# Changing an antibody's contacts with a RelE/StbE toxin

The surface this antibody covers is mostly helical, with a stretch of strand from the target's N-terminus at one edge. It presents lysines and arginines alongside aliphatic and aromatic side chains. The target is an addiction module toxin of the RelE/StbE family from Desulfuromonadia, and the binder is an antibody Fv.

Target sequence: MRVEWTTGAQRNLDSIERYIARDNPTAAAKTVLKIVKRTFSQLSTQPSSGKPGRIDGTRELIFTEFPYIVIYTVRQDAVFILRVFHTSQCLENLPEQ

Starting heavy and light variable domains: VH: EVQLVQSGAEVKKPGASVKVSCKASGYIDALDFEYWVRQAPGQGLEWIGEIDLGDGEKNFNEKFKSRATLTVDTSTSTAYLELSSLRSEDTAVYYCARVLLEFYWGQGTLVTVSS VL: DIQMTQSPSSLSASVGDRVTITCKASQNLINLVAWFQQKPGKAPKGLIRSASTLLSGVPSRFSGSGSGTDFTLTISSLQPEDFATYYCQQYIAFPLTFGQGTKVEIK

Here is the predicted structure of the unmutated complex.
Amino acid sequence: MRVEWTTGAQRNLDSIERYIARDNPTAAAKTVLKIVKRTFSQLSTQPSSGKPGRIDGTRELIFTEFPYIVIYTVRQDAVFILRVFHTSQCLENLPEQ
Amino acid sequence: EVQLVQSGAEVKKPGASVKVSCKASGYIDALDFEYWVRQAPGQGLEWIGEIDLGDGEKNFNEKFKSRATLTVDTSTSTAYLELSSLRSEDTAVYYCARVLLEFYWGQGTLVTVSS
Amino acid sequence: DIQMTQSPSSLSASVGDRVTITCKASQNLINLVAWFQQKPGKAPKGLIRSASTLLSGVPSRFSGSGSGTDFTLTISSLQPEDFATYYCQQYIAFPLTFGQGTKVEIK
């Protein structure tokens, strides 16, 4: 199944990378790359593997190896990655921006 | 700076195995990936697989998964590709690379498979 | 597998020309594209990561751009040492895949 990364998700990945890179540029690049590769691998083959999301019509993919959650939806024949947040950020309602 | 030095050229018969080494020197980042890529004569580049040097996770191109083994000996800073059940189509230059923020490539190892 | 399609397959240009090579992906890559230069008989050399980030030691005449599915490598003023084959590579999904290459010849 095709995986599409929305502008919002791409902005989230940029923010994550910049935040980590202040202290460790190598760790920043690796973290973002692992999030993307794991998300692609998991959801392209098992689009229903995330749990039902806090927002109607979304699902959440949770990683055990890093504190990030991927918010996504499945529409037609594609997975749409909507947001990527640190687990502490997902305790609140998602911003529309 | 990282330098990658690969083992010398190999000539093999069909059905044999080959083991190519890739020794790293200089600064070594434990978070890099170790790629293996090959290039058949006159052809483009083909990714064989990789090792995540941070956690040991391996990923392979399915084309090679049943025949390729990737290992790292951290005590000698040397990575290995072993390819079994060789065929004439496996004749290629085999490259190692270390990648994340920079891309460092070995000089290549020619493996010739002929009867 | 994600297909990477380069254009053109080859080109000839003069020293000082602006050269543009494009790479189109069959799926959204975000910006997880690298560009490589390879001279005959030599290992590939990295130029660009993350679509637009220049690697250490790469001359500033090289630049990369694009996102999603369409990516471009530009050489702003071609030099004699830029005669080579150029490859794009996606690294978002396994198996990692390369474009078929673009051969640049200098007149």

Every structure and every change in binding described here is a computational prediction, not an experimental observation. Antibody residues carry H: or L: for the heavy or light chain, and target residues have no prefix. Numbering runs sequentially along each chain. Each candidate is built on, and compared with, the best design so far, called the incumbent.

## Candidate 1: L:A93R

L:A93, in CDR-L3, rests against the target's F40. With L:A93R in place, the target is predicted to be engaged far worse than by the incumbent.

The model cannot place this candidate reliably, so its contacts are unknown. A long, positive arginine probably suits neither a small space beside an aromatic ring nor a surface already rich in positive charge.

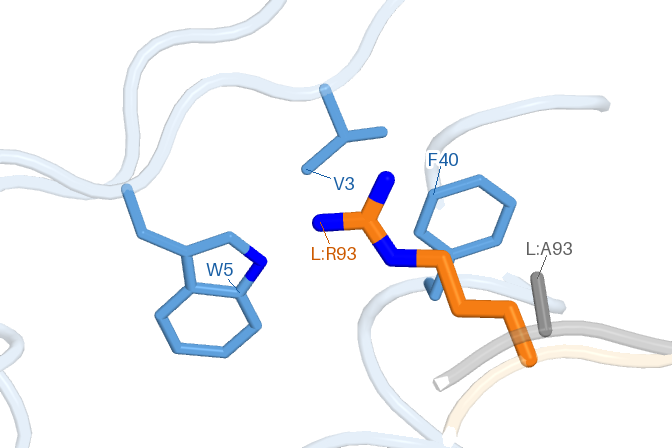
L:A93R laid onto the earlier pose near V3, W5 and F40, with the old side chain gray, the new one orange and target residues blue. Throughout, dashed lines are the polar contacts of just the one model drawn; the text goes by what most predictions agree on, which may be fewer bonds.

## Candidate 2: H:D52P

H:D52, in CDR-H2, forms salt bridges with K30 and K34. Introduce H:D52P and what you get is a steep decline in predicted binding.

No dependable pose emerges. Proline has no charge to offer the lysines, and its ring may also strain the loop.

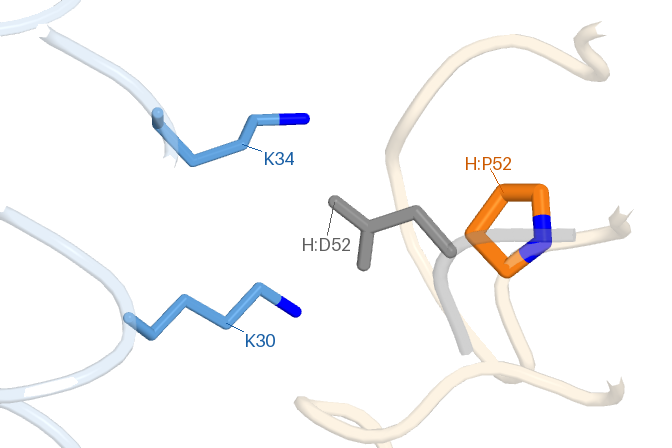
H:D52P laid onto the earlier pose, with K30 and K34.

## Candidate 3: H:D52Y

The same aspartate, partner to K30 and K34, now becomes tyrosine. In simulations of the complex, H:D52Y binds far less favorably than the incumbent.

Again the pose is uncertain. Proline and tyrosine differ greatly in shape, so the missing negative charge is their likeliest shared problem.

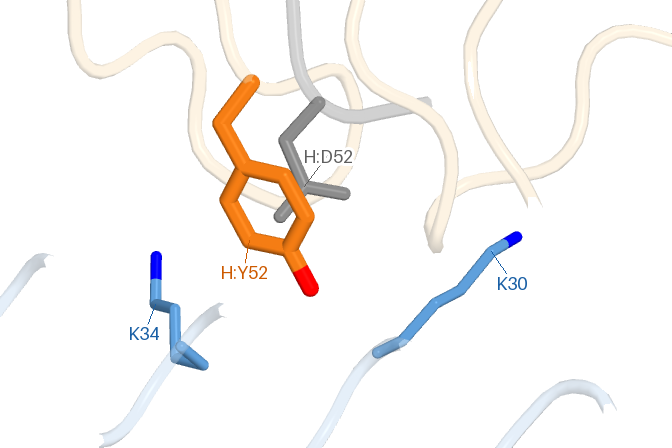
H:D52Y with the target's K30 and K34.

## Candidate 4: H:L101M and H:E102S

In CDR-H3, H:L101 lies against P25 and T26, while H:E102 has no lasting contact with the target. If both changes go ahead, the incumbent is predicted to be outperformed by a wide margin.

H:M101 touches T26 but not P25, and H:S102 stays out of contact. The backbone of H:A30 gains a hydrogen bond to K30. Meanwhile, H:D29 loses its hydrogen bond to T26, H:F33 leaves L33, and L:I30 leaves V36. These shifts do not explain so large a gain, and neither change can be credited alone. Both carry forward in the new incumbent.

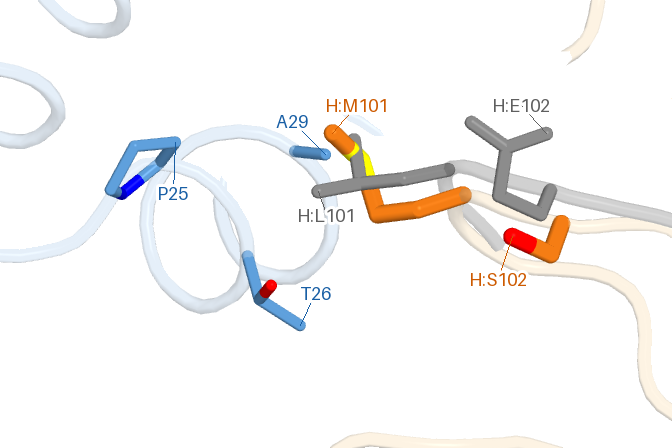
H:L101M and H:E102S with P25, T26 and A29.

## Candidate 5: L:L32Q

L:L32, in CDR-L1, sits against V36. Modeling suggests that, upon L:L32Q, the binder loses a great deal of affinity.

Glutamine only grazes V36. H:F33 regains L33 and L:I30 regains V36, but L:Y91 leaves L33 and the H:A30 hydrogen bond disappears. The likely cost is a polar amide beside a hydrophobic patch that offers it no hydrogen-bond partner.

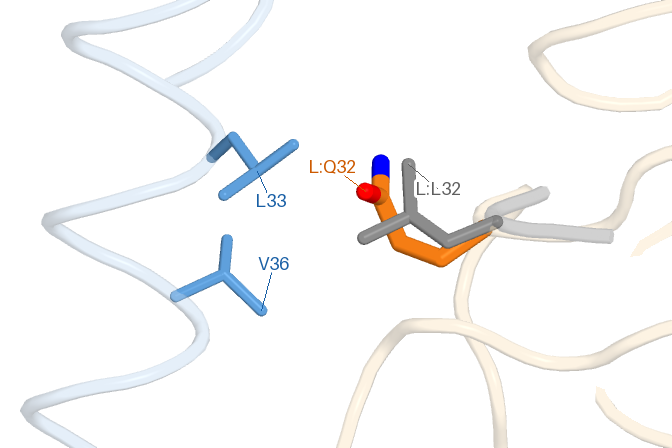
L:L32Q with L33 and V36.

## Candidate 6: H:G54Y

H:G54, in CDR-H2, just brushes K30. With tyrosine here, predicted engagement of the target is far worse than the incumbent's.

The model finds no convincing arrangement. Glycine permits tight turns and takes little room, so tyrosine may distort or crowd the loop that carries the acidic H:D52, H:D55 and H:E57.

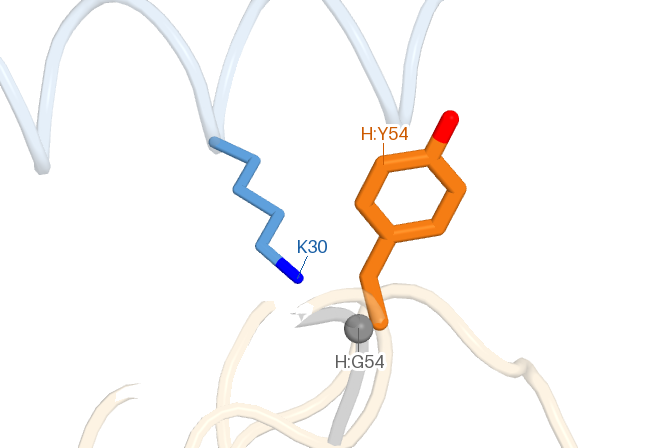
H:G54Y with the target's K30.

## Candidate 7: H:F33Y

In the incumbent, H:F33 of CDR-H1 lies along K30 and K34. Introduce H:F33Y and there is essentially no shift in predicted binding.

Tyrosine keeps K30 but not K34. L:I30 picks up V36, while H:L31 loses its packing against K30 and H:A30 its hydrogen bond. The ring seems to serve with or without a hydroxyl, and the incumbent stays.

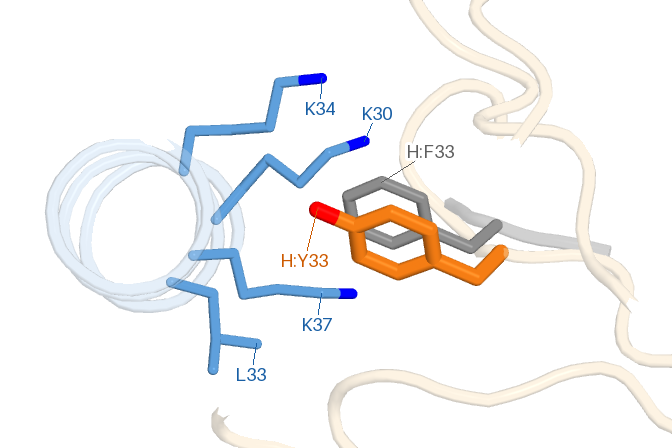
H:F33Y with K30, L33, K34 and K37.

## Candidate 8: H:E50D and L:F94I

Both residues meet K37: H:E50 of CDR-H2 through a salt bridge, and L:F94 of CDR-L3 through its ring. In simulations, the double variant binds far less favorably than the incumbent.

The shorter H:D50 still forms the salt bridge, but L:I94 makes no stable contact. Losing the ring against the lysine's hydrocarbon stem is a plausible cause, although poorer salt-bridge geometry could also contribute.

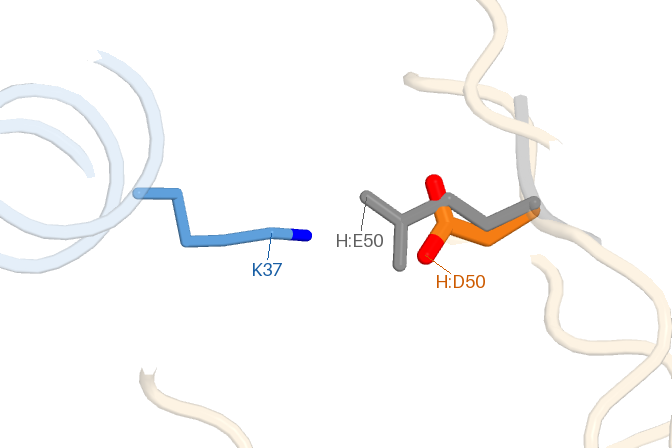
H:E50D with the target's K37.

## Candidate 9: H:L100S

H:L100, in CDR-H3, nestles against T26, A29 and K30. If H:L100S goes ahead, the incumbent is expected to remain the better binder.

Serine retains only a faint touch on T26. It is probably too small and polar to cover this stretch of helix.

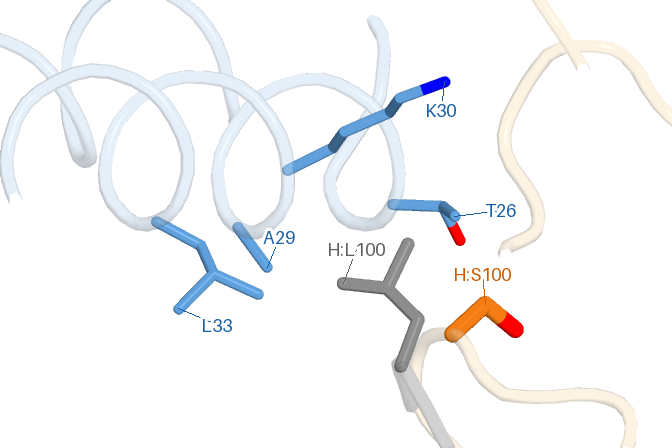
H:L100S with T26, A29, K30 and L33.

## Candidate 10: H:D52L and L:A93L

Leucines replace H:D52, which pairs with K30 and K34, and L:A93, which touches F40. Modeling suggests that the binder loses much of its affinity.

No trustworthy pose results, and the two effects cannot be separated. The result fits the earlier ones: the charge at H:52 is gone again, and L:93 is again enlarged.

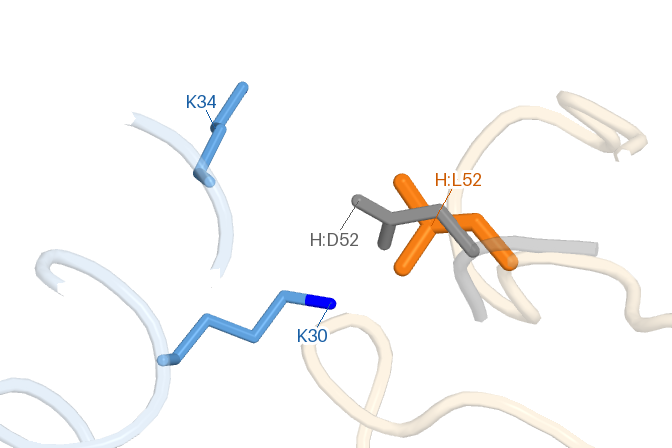
H:D52L with K30 and K34.

## Candidate 11: L:Y91D

L:Y91, in CDR-L3, leans on L33. With L:Y91D in place, the target is predicted to be engaged worse than by the incumbent.

Aspartate forms a salt bridge with K37, and H:D29 recovers its hydrogen bond to T26 as H:A30 loses its own to K30. K37 already has an acidic partner in H:E50, so another may not repay the loss of aromatic cover on L33.

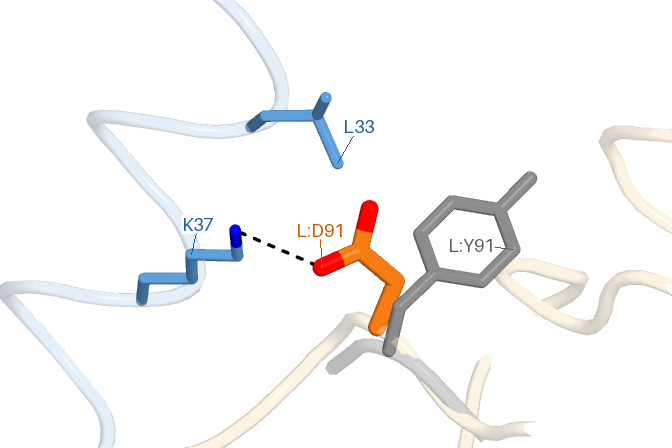
L:Y91D with L33 and K37.

## Candidate 12: L:I92F

L:I92, in CDR-L3, fits against V36 and F40. Introduce L:I92F and the prediction is a decline in binding.

Phenylalanine keeps those contacts and also reaches W5, so the contacts alone do not explain the decline. A rigid ring may fit this patch less comfortably than a branched aliphatic chain.

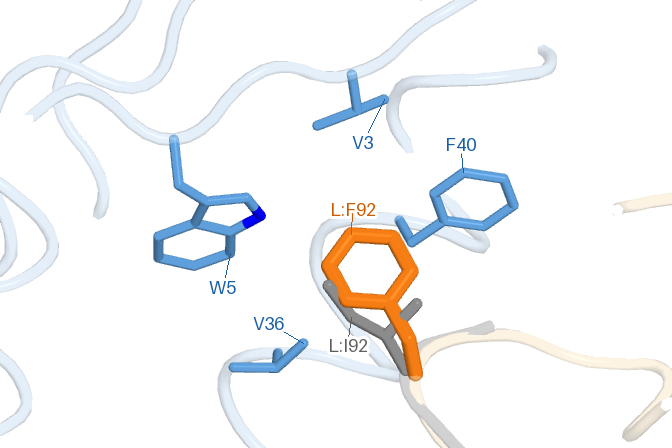
L:I92F with V3, W5, V36 and F40.

## Candidate 13: H:L100I

The leucine against T26, A29 and K30 becomes its isomer, isoleucine. In simulations, H:L100I binds about as favorably as the incumbent.

Isoleucine touches the same residues, and H:M101 gains P25. Taken with the serine result, this suggests that hydrophobic bulk matters here more than exact branching. The incumbent keeps its leucine.

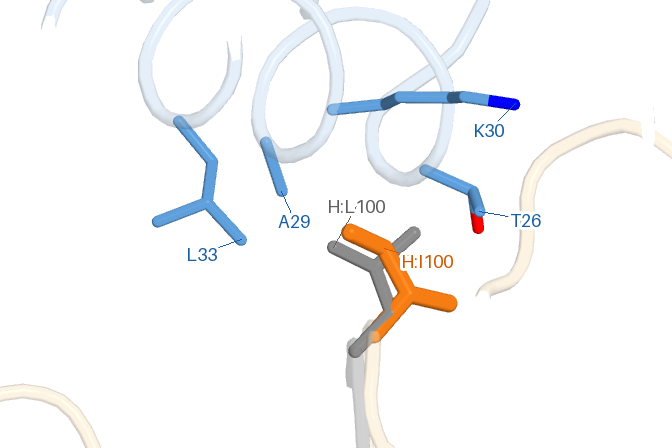
H:L100I with T26, A29, K30 and L33.

## Candidate 14: L:I30S and L:I92K

L:I30, in CDR-L1, touches W5 and Q10, while L:I92 covers V36 and F40. If both changes go ahead, the incumbent is predicted to be much the better binder.

The antibody adopts a different pose. L:S30 has no consistent contact. L:K92 forms a salt bridge with D14 and a backbone hydrogen bond with R18, but also sits near that arginine's like charge. Making both isoleucines polar probably weakens the hold on the original patch, though neither change is tested alone.

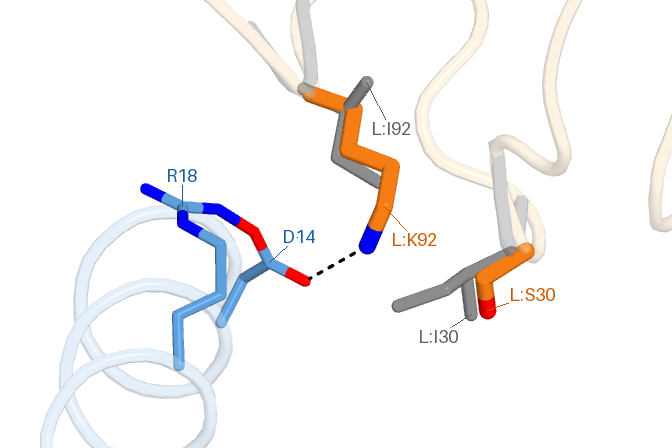
L:I92K and L:I30S with D14 and R18, the old binder laid onto the new pose.

## Candidate 15: L:Q27Y

L:Q27, in CDR-L1, lies against R2 and F40. Modeling suggests that, upon L:Q27Y, the binder loses affinity.

Tyrosine keeps those contacts, touches V3 and hydrogen-bonds to its backbone. H:M101 gains P25, but the framework residue L:I2 loses F40. The ring may gain its contacts at a neighbor's expense, although the cause is not clear.

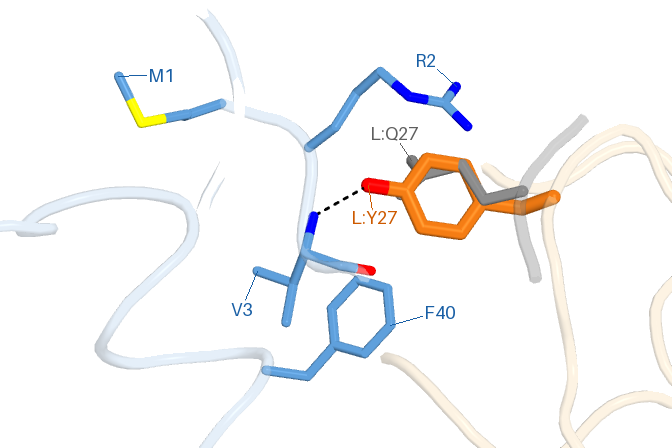
L:Q27Y with M1, R2, V3 and F40.

## Candidate 16: L:L96H

L:L96, in CDR-L3, has no persistent contact with the target. With L:L96H in place, the target is predicted to be engaged better than by the incumbent.

Histidine hydrogen-bonds to K37, while L:I30 gains V36 and L:F94 gains S41. Unlike L:Y91D, this change gives K37 a polar partner without sacrificing an existing contact, which may explain the difference. It joins the incumbent.

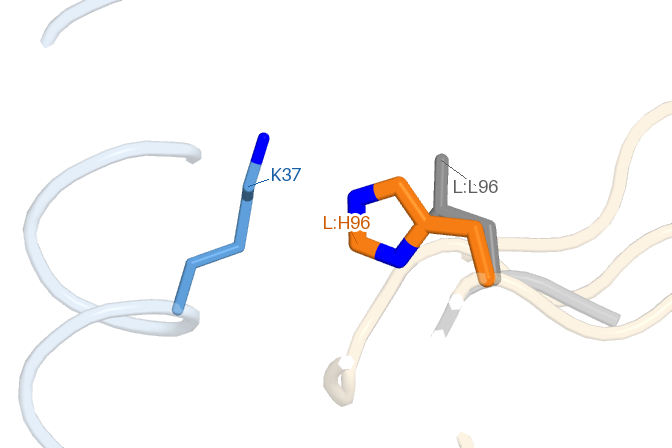
L:L96H with the target's K37.

## Candidate 17: L:L32V

In the updated incumbent, L:L32 contacts L33 and V36. Introduce L:L32V and what you get is an improvement in predicted binding.

Valine only skims these residues, but L:I92 now reaches W5. A smaller side chain may let its neighbors settle closer. Glutamine also made little contact here, so staying nonpolar seems to matter more than direct packing. The change is kept.

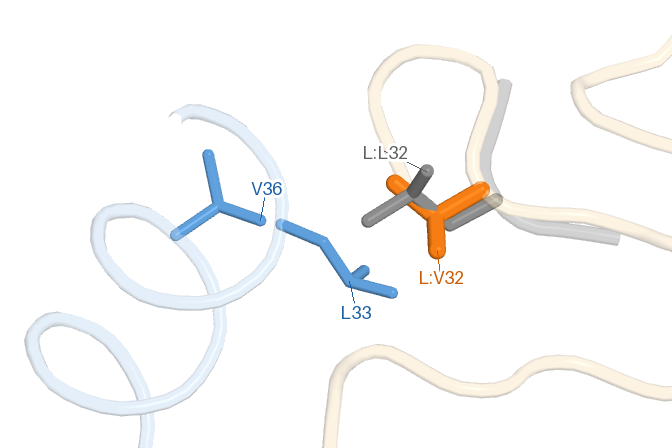
L:L32V with L33 and V36.

## The resulting design

The best design overall carries H:L101M, H:E102S, L:L96H and L:L32V. It is predicted to bind far better than the starting antibody, and the model is confident in its interface.

Final sequences: VH: EVQLVQSGAEVKKPGASVKVSCKASGYIDALDFEYWVRQAPGQGLEWIGEIDLGDGEKNFNEKFKSRATLTVDTSTSTAYLELSSLRSEDTAVYYCARVLMSFYWGQGTLVTVSS VL: DIQMTQSPSSLSASVGDRVTITCKASQNLINVVAWFQQKPGKAPKGLIRSASTLLSGVPSRFSGSGSGTDFTLTISSLQPEDFATYYCQQYIAFPHTFGQGTKVEIK

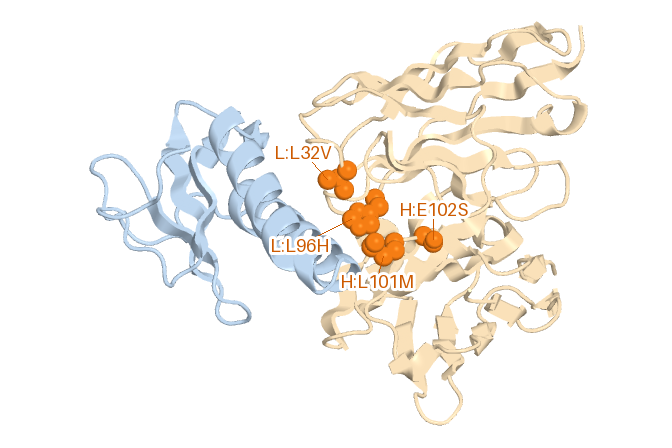
The final complex, with the target pale blue, the binder pale orange and side chains that differ from the start as orange spheres.

## What this target wants from a binder

The predictions favor acidic side chains opposite the basic face of the helix. H:D52 pairs with K30 and K34, H:D55 and H:E57 with K34 and R38, and H:E50 with K37. Every candidate lacking H:D52 fares far worse in the model, whereas H:D55 and H:E57 are untested. Around K37, the favored arrangement adds a hydrogen bond from L:H96 and the rings of L:F94 and H:F33.

Elsewhere, the predictions favor well-sized nonpolar side chains. H:100 suits leucine or isoleucine against A29 and K30, with H:L31 and H:M101 covering the region around T26. The methionine is supported only together with H:S102. On the light chain, L:Y91 covers L33, while L:I30, L:I92, L:A93 and L:I2 share the patch formed by W5, V36 and F40. L:32 does best with valine.

The predictions argue against polar replacements on these hydrophobic surfaces, added bulk at H:G54 or L:A93, and aromatic replacements for L:I92 or L:Q27. Extra contacts alone do not ensure better predicted binding, especially when an existing one is given up to make them.